# Mutations in a nanobody designed against a YkgJ family protein

The target was a YkgJ family cysteine cluster protein.

Target sequence: MPFKCIQCGKCCKNTEMPLTMEDIRRITALGFKVDEFAIFNGYYWQLRNINGHCYFLNPKTNKCKIYPYRPIGCKIYPIIYIENIGVSVDSECPMAYTVTEKEIEEAAPILIRIIKEIEGEDEENN

Starting nanobody, numbered sequentially along the chain: EVQLLESGGGLVQPGGSLRLSCAASGFIISDNNVSWVRQAPGKGPEWVSGIRRRGGKTYYADSVQGRFTISRDNSKNTLYLQMNSLRAEDTAVYYCARPDLDRIFVPRSGALYASRGQGTLVTVSS

Structure prediction before any mutation:
């Protein structure tokens, strides 16, 4: 069956989810400041955690404040990329079993493009 | 086999300077994003500074900006951290680290700083 997020909030706790430049532009266009919702972890820009959870997670409801506009990695999750294995599904998501092969195939080129963008941020035009 | 060997730590007075070195084998430092990470007694890892693989752009945590300088010597495959104006709160074991990027989209992988050496102790004390 097609994957449907139940918004359990589990993947938003102590997140390391990367942000693309397009994610950053989209979220700043909503009125948020980059230094509020993002942090550089030494390797890439990621979602900032506040008190052990993503800046955008409402800890009382487990709902994301910006769910329709969430980073592309969050939108594709639980489909993930593991180097030397390829595109995979993260079993830590309680709804991972609902992910279809078609959904994995559609996500694969998107994930590869995001990985290249994250690595390319290290190779900025100067 | 990837190995990272930190050295150059020691006891220094507040306001003093130290230069840390990290000799790498099993990978080419200039082909990787590499960082210095420190861990104070009883605390978790804290990212300190990083240098990007391509253009060598450098980044610093706010706590060390203007006092620490990261550099690399590609002919020696060695990463350096020049630490000036040292303070008591800089006391920590310092590690050089290469990211484990095989699980970037796993939100809580915890692998980001796992590839590191044994560390070198820096003690800043009167």
């Amino acid at each position: 069956m097609p994957f449907k997020c139940i918004q359990c909030g589990k993947c938003c706790k102590n997140t390391e989810m990367p942000l693309t430049m397009e994610d950053i532009r989209r979220i700043t266009a909503l009125g948020f400041k980059v230094d509020e919702f993002a942090i550089f972890n030494g390797y890439y820009w990621q979602l900032r955690n506040i008190n052990g959870h993503c800046y955008f997670l409402n800890p009382k409801t487990n709902k994301c404040k910006i769910y329709p506009y969430r980073p592309i990695g969050c939108k594709i999750y639980p489909i993930i990329y593991i180097e030397n294995i390829g595109v995979s599904v993260d079993s830590e998501c309680p709804m991972a079993y609902t992910v279809t092969e078609k959904e994995i195939e559609e996500a694969a080129p998107i994930l590869i493009r995001i990985i290249k963008e994250i690595e390319g941020e290290d190779e900025e035009n100067n | 086999e990837v190995q990272l060997l930190e050295s150059g730590g020691g006891l220094v007075q507040p306001g003093g300077s130290l230069r840390l070195s990290c000799a790498a084998s099993g990978f080419i430092i200039s082909d990787n994003n590499v960082s210095w990470v420190r861990q104070a007694p009883g605390k978790g890892p804290e990212w300190v500074s990083g240098i990007r693989r391509r253009g060598g752009k450098t980044y610093y945590a706010d706590s060390v900006q203007g006092r620490f300088t990261i550099s690399r010597d590609n002919s020696k495959n060695t990463l350096y951290l020049q630490m000036n104006s040292l303070r008591a709160e800089d006391t920590a074991v310092y590690y050089c680290a290469r990211p484990d990027l095989d699980r970037i989209f796993v939100p809580r992988s915890g692998a980001l700083y796992a590839s590191r050496g044994q560390g070198t102790l820096v003690t800043v004390s009167s």

All structures and outcomes came from computation, and none was measured experimentally.

1. The first candidate made R54K and K57R in CDR2 and L112N in CDR3 of the starting nanobody, which had no reliably modelled position on the target. These mutations were predicted to be unfavorable for binding. The candidate could not be placed reliably either, so no contacts explained the result.

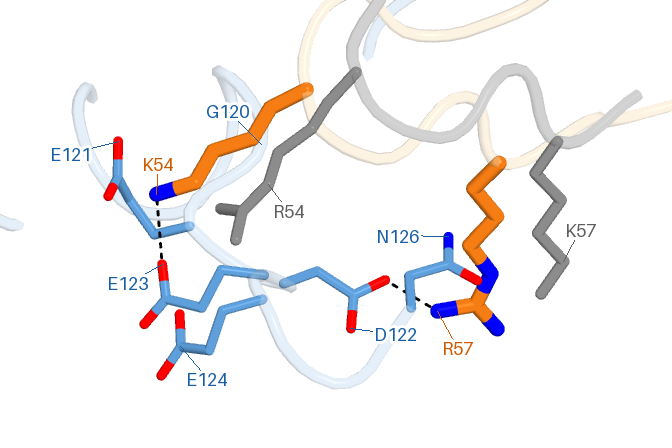
R54K and K57R are shown with target G120 to E124 and N126, with old side chains gray, new ones orange and target residues blue. Here and below, any dashes link polar atoms that lie close in one sampled model; the text counts only contacts that most of the models share.

2. G55N in CDR2 was combined with S109E and A111G in CDR3, again in the starting nanobody. Predicted affinity rose sharply, and this candidate became the running best. It adopted a defined pose, yet N55 made no lasting contact, while E109 and G111 only grazed target N14 and E16, respectively. The mutations may have acted through loop shape, although none was tested alone.

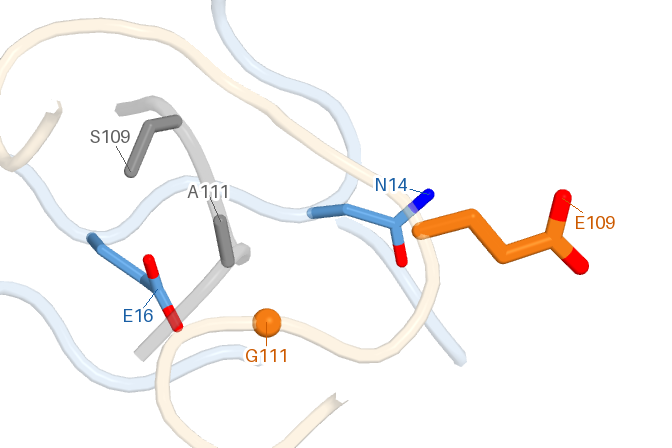
S109E and A111G are shown with target N14 and E16, the old binder overlaid on the new pose.

3. F105W, P107V and R108Y altered CDR3. F105 had occupied a hydrophobic patch of target P18, I80, Y81, L111, I114 and I115; P107 had rested on target C11 and Y77; and R108 had formed a salt bridge with target E16. Following these mutations, predicted binding was reduced. W105 kept the patch, but V107 shifted to target E16 and Y108 to target K10 and E92. Losing the salt bridge and the proline's rigidity may have contributed.

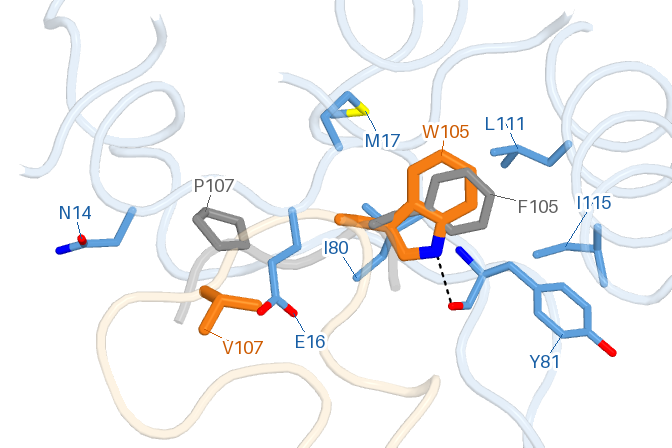
F105W and P107V are shown with target residues including E16, M17, I80 and Y81.

4. Y59W, D102M and R108N replaced a CDR2 tyrosine without stable contacts, an aspartate beside the like-charged target E83, and the arginine paired with target E16. Under these mutations, the modelled interface became weaker. W59 reached target N125, and M102 and N108 kept their backbone hydrogen bonds to target E83 and N14. The lost salt bridge possibly outweighed any relief of repulsion.

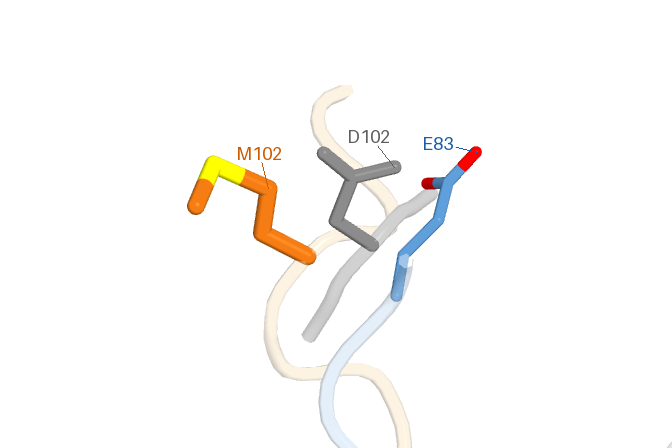
D102M is shown beside target E83.

5. N33M changed a CDR1 residue that had lain against target Y43. The model suggested that it left affinity far lower than before. The binder no longer had a dependable pose, perhaps because the long methionine could not fit where the compact, polar asparagine had.

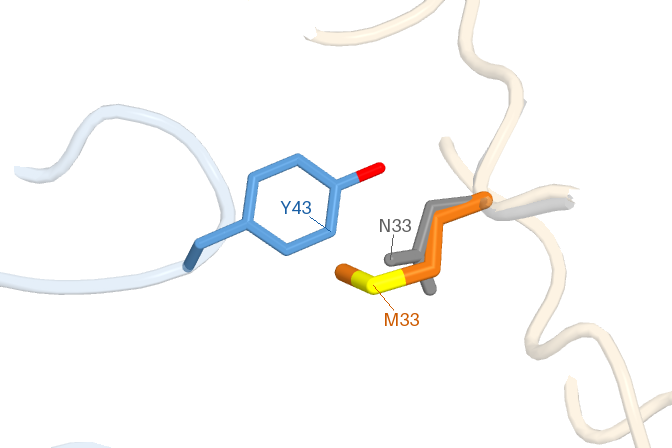
N33M is shown with target Y43, the variant overlaid on the earlier design's pose.

6. F105R, L112I and Y113V replaced the ring in the hydrophobic patch, a leucine against target N41, and a tyrosine hydrogen-bonded to that residue's backbone. The combination was computed to be highly unfavorable for binding, and no reliable pose remained. Placing a charge among hydrophobic side chains was a likely cost, though the other mutations could have shared responsibility.

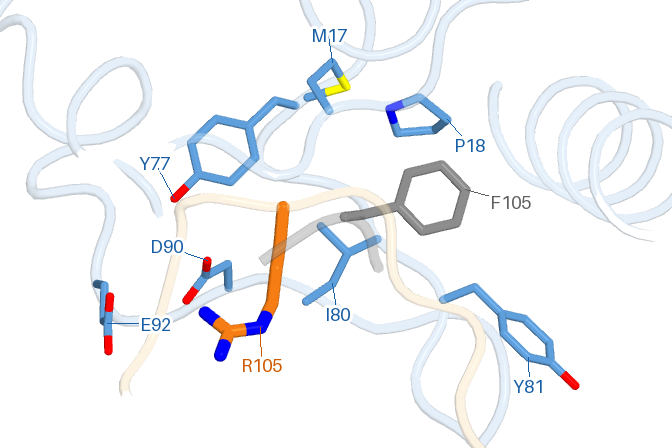
F105R is shown with target residues including M17, P18, I80 and Y81.

7. N55G, I104L and G111S came next. N55 had lacked a steady partner, I104 had leaned on target Y44, and G111 had brushed target E16. With these mutations, predicted affinity fell. L104 gained a backbone hydrogen bond with target Y81, while binder D102 stopped packing against target E83. The contacts offered no clear explanation.

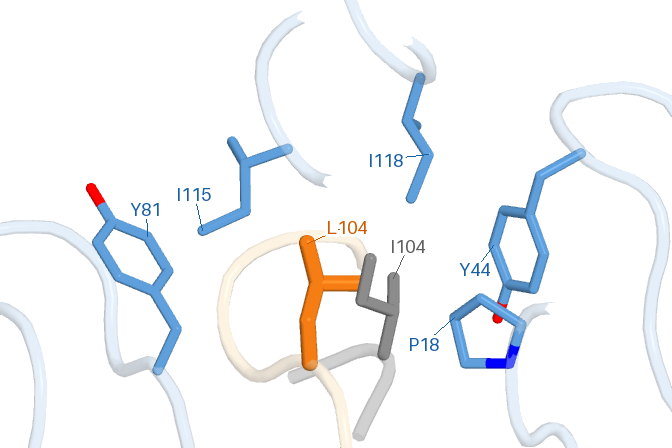
I104L is shown with target P18, Y44, Y81, I115 and I118.

8. I104L was then combined with V106S and Y113F. The old residues had contacted target Y44, I80 and the N41 backbone, respectively. Following these mutations, predicted binding was greatly enhanced, and all three entered the running best. L104 touched target Y44 and made a backbone hydrogen bond with target Y81, S106 stayed on target I80, and F113 met target Y43. Binder R103 also gained a salt bridge to target D90. CDR3 may have seated better as a whole, but no single mutation could be credited.

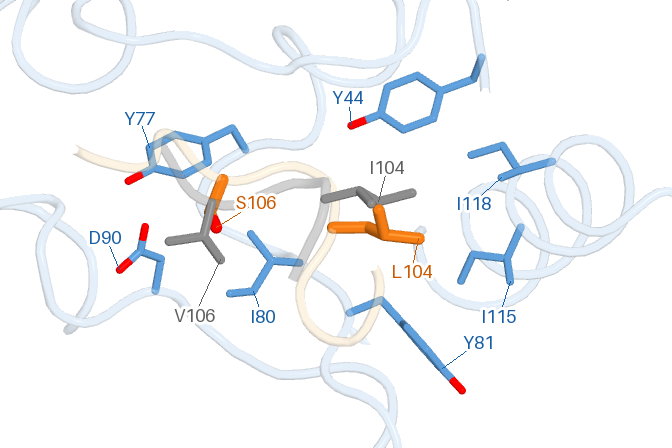
I104L and V106S are shown with target residues including Y44, I80, Y81 and D90.

9. D102W replaced the aspartate that lay against target E83 and shared a backbone hydrogen bond with it. Under this mutation, the predicted interface became much weaker. W102 kept that bond and also touched target I82, but binder P107 lost target Y77, and binder R108 lost its bond to target N14 and its packing on target E16. The bulky indole probably disturbed the loop further along.

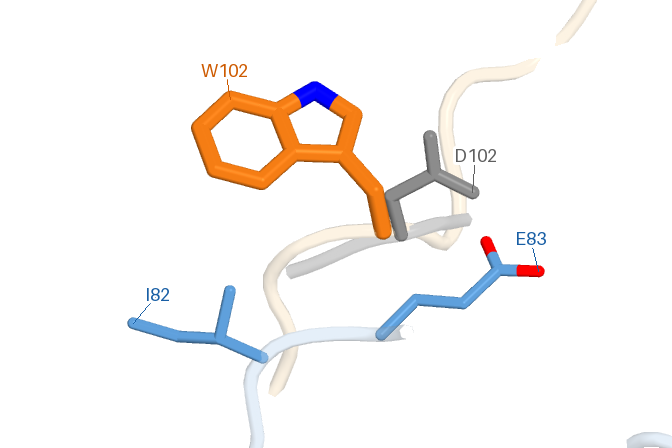
D102W is shown with target I82 and E83.

10. S35N changed a CDR1 serine that had hydrogen-bonded to target Y43. The model put affinity far below that of the running best. N35 lost the bond and only skimmed target N41 and G42, suggesting that a larger side chain fitted poorly here even when polar.

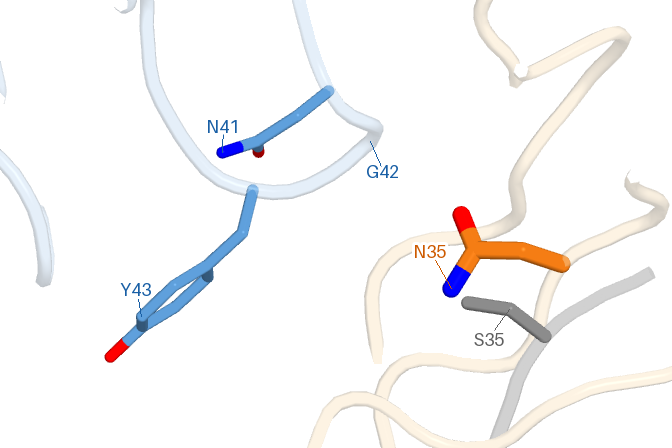
S35N is shown with target N41, G42 and Y43.

11. L112F altered a CDR3 leucine that had rested on target N41 and hydrogen-bonded through its backbone to target E16. The mutation was predicted to be favorable for binding and joined the running best. F112 kept both interactions and spread across target E16, Y43 and Y44, its broad ring plausibly suiting the two tyrosines. Binder S35 lost its hydrogen bond to target Y43, so that bond appeared dispensable.

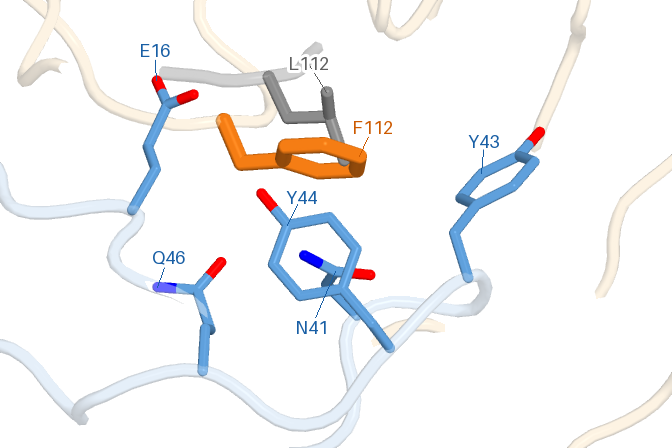
L112F is shown with target E16, N41, Y43, Y44 and Q46.

12. R103G removed a CDR3 side chain that had lain along target I82 and formed a salt bridge with target D90. With this mutation, computed affinity fell steeply. G103 scarcely reached the target, and binder D102 lost its backbone hydrogen bond with target E83. The arginine probably supplied both charge pairing and packing, while glycine's flexibility may have loosened its neighbors.

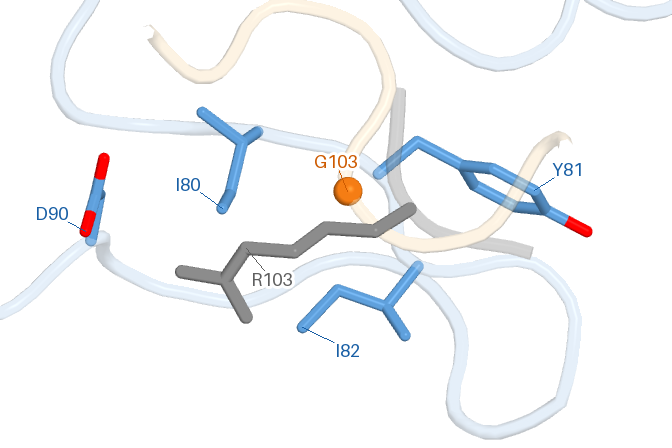
R103G is shown with target I80, Y81, I82 and D90.

13. E109P accompanied the reversions F112L and F113Y. E109 had grazed target N14, both phenylalanines had touched target N41, and F112 had also covered target E16, Y43 and Y44. Following these mutations, predicted binding was greatly reduced. L112 gave up that wider packing, although binder Y113 and S35 regained their hydrogen bonds. The smaller side chain likely explained part of the loss, and proline may have strained the loop.

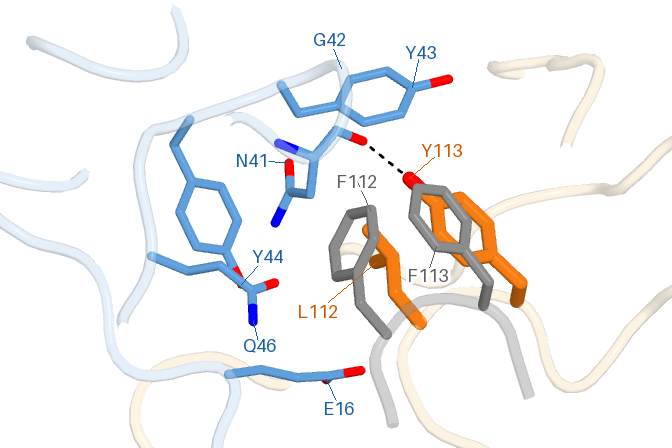
F112L and F113Y are shown with target residues including E16, N41, Y43 and Y44.

14. N33I, F105M and G110Y changed the asparagine on target Y43, the phenylalanine in the hydrophobic patch, and a glycine lightly touching target N14. Under these mutations, the modelled interface became much weaker, and the binder could not be confidently positioned. The result resembled those of earlier candidates mutated at binder positions 33 or 105, but could not be assigned to one mutation.

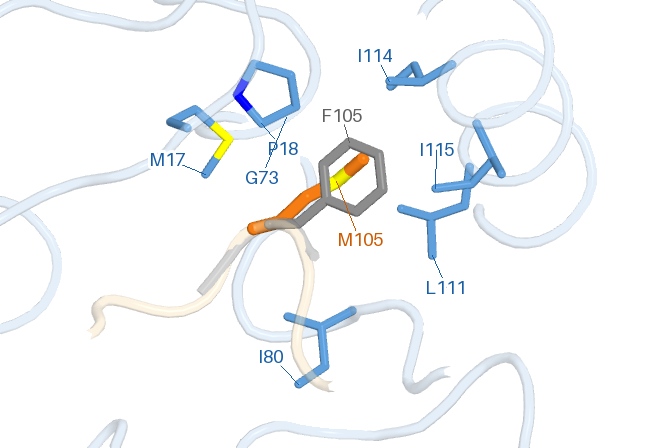
F105M is shown with target residues including P18, I80, L111, I114 and I115.

15. R54N and K57Y in CDR2 were combined with P99M in CDR3. R54 had hydrogen-bonded to the backbone of target E119, K57 had made no lasting contact, and P99 had rested on target Y43. The model suggested that affinity ended far lower than before. Y57 bonded to the backbone of target N126 and M99 reached target Y44, but N54 disengaged and binder F112 lost target Y43 and Y44. Methionine may have displaced F112, and removing two positive charges near the target's acidic tail may also have hurt.

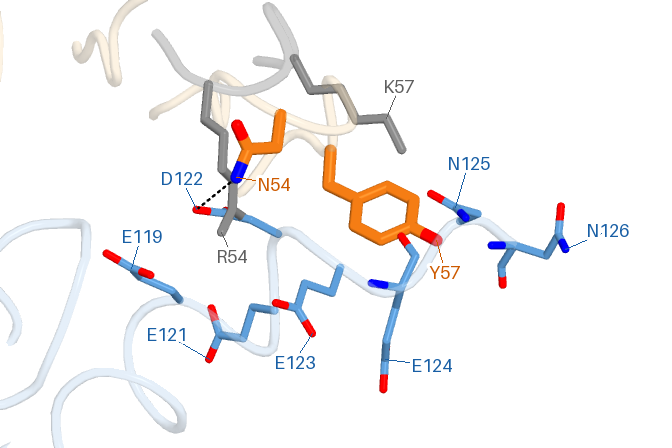
R54N and K57Y are shown with target E119 and E121 to N126.

16. V34Y, S35V and D102K replaced two CDR1 residues at the edge of target Y43 and the aspartate against target E83. Together they were predicted to be strongly unfavorable for binding. Y34 found no steady partner, V35 met target G42, and K102 kept the backbone bond to target E83 without forming a salt bridge. Binder N33 and R52 gained hydrogen bonds, while R52 lost one to target G42 and F112 stopped packing on target E16. These mixed changes left the cause unclear.

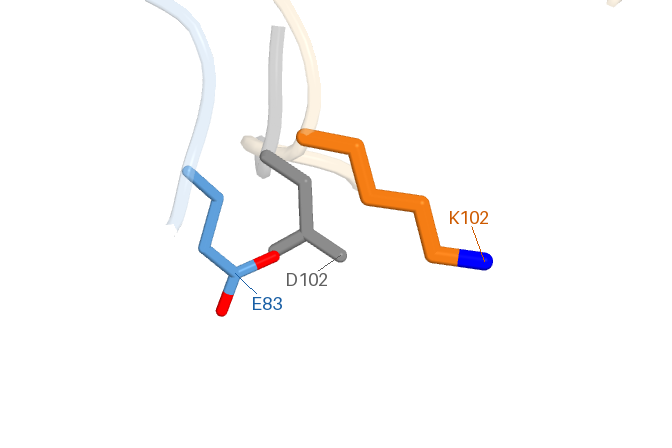
D102K is shown beside target E83.

The best design overall was candidate 11, which carried G55N, I104L, V106S, S109E, A111G, L112F and Y113F. It had a confidently modelled interface and was predicted to bind far better than the starting nanobody.

Final sequence: EVQLLESGGGLVQPGGSLRLSCAASGFIISDNNVSWVRQAPGKGPEWVSGIRRRNGKTYYADSVQGRFTISRDNSKNTLYLQMNSLRAEDTAVYYCARPDLDRLFSPREGGFFASRGQGTLVTVSS

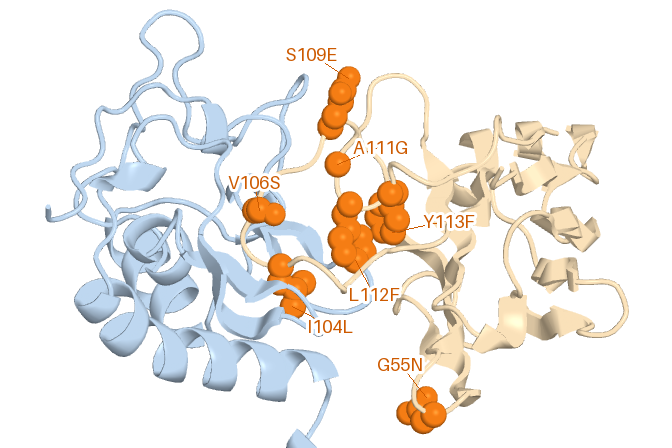
The final complex is shown with the target pale blue, the binder pale orange and side chains differing from the start as orange spheres.

The predictions favored an interface carried mainly by CDR3. Hydrophobic side chains lay at its center, with binder F105 in the patch around target P18, I80 and I115, and binder L104 on target Y44 and Y81. At binder position 112, an aromatic ring covered target Y43 and Y44 better than leucine did. Arginines suited the acidic surroundings: binder R53, R103 and R108 paired with target E83, D90 and E16, respectively, and binder R54 contacted target E119, although only R103 was tested alone. Around target F40 to Y44, where the binder's framework W47 and CDR3 P99 also packed, the predictions preferred compact polar residues at binder positions 33 and 35.

The clearest things to avoid were enlarging binder N33 or S35, placing a bulky ring at 102 and removing the arginine at 103. Replacements of binder F105 or R108 also fared poorly, though always alongside other mutations. Binder D102 was best retained despite its like-charged neighbor, since every candidate that replaced it was predicted to bind less well.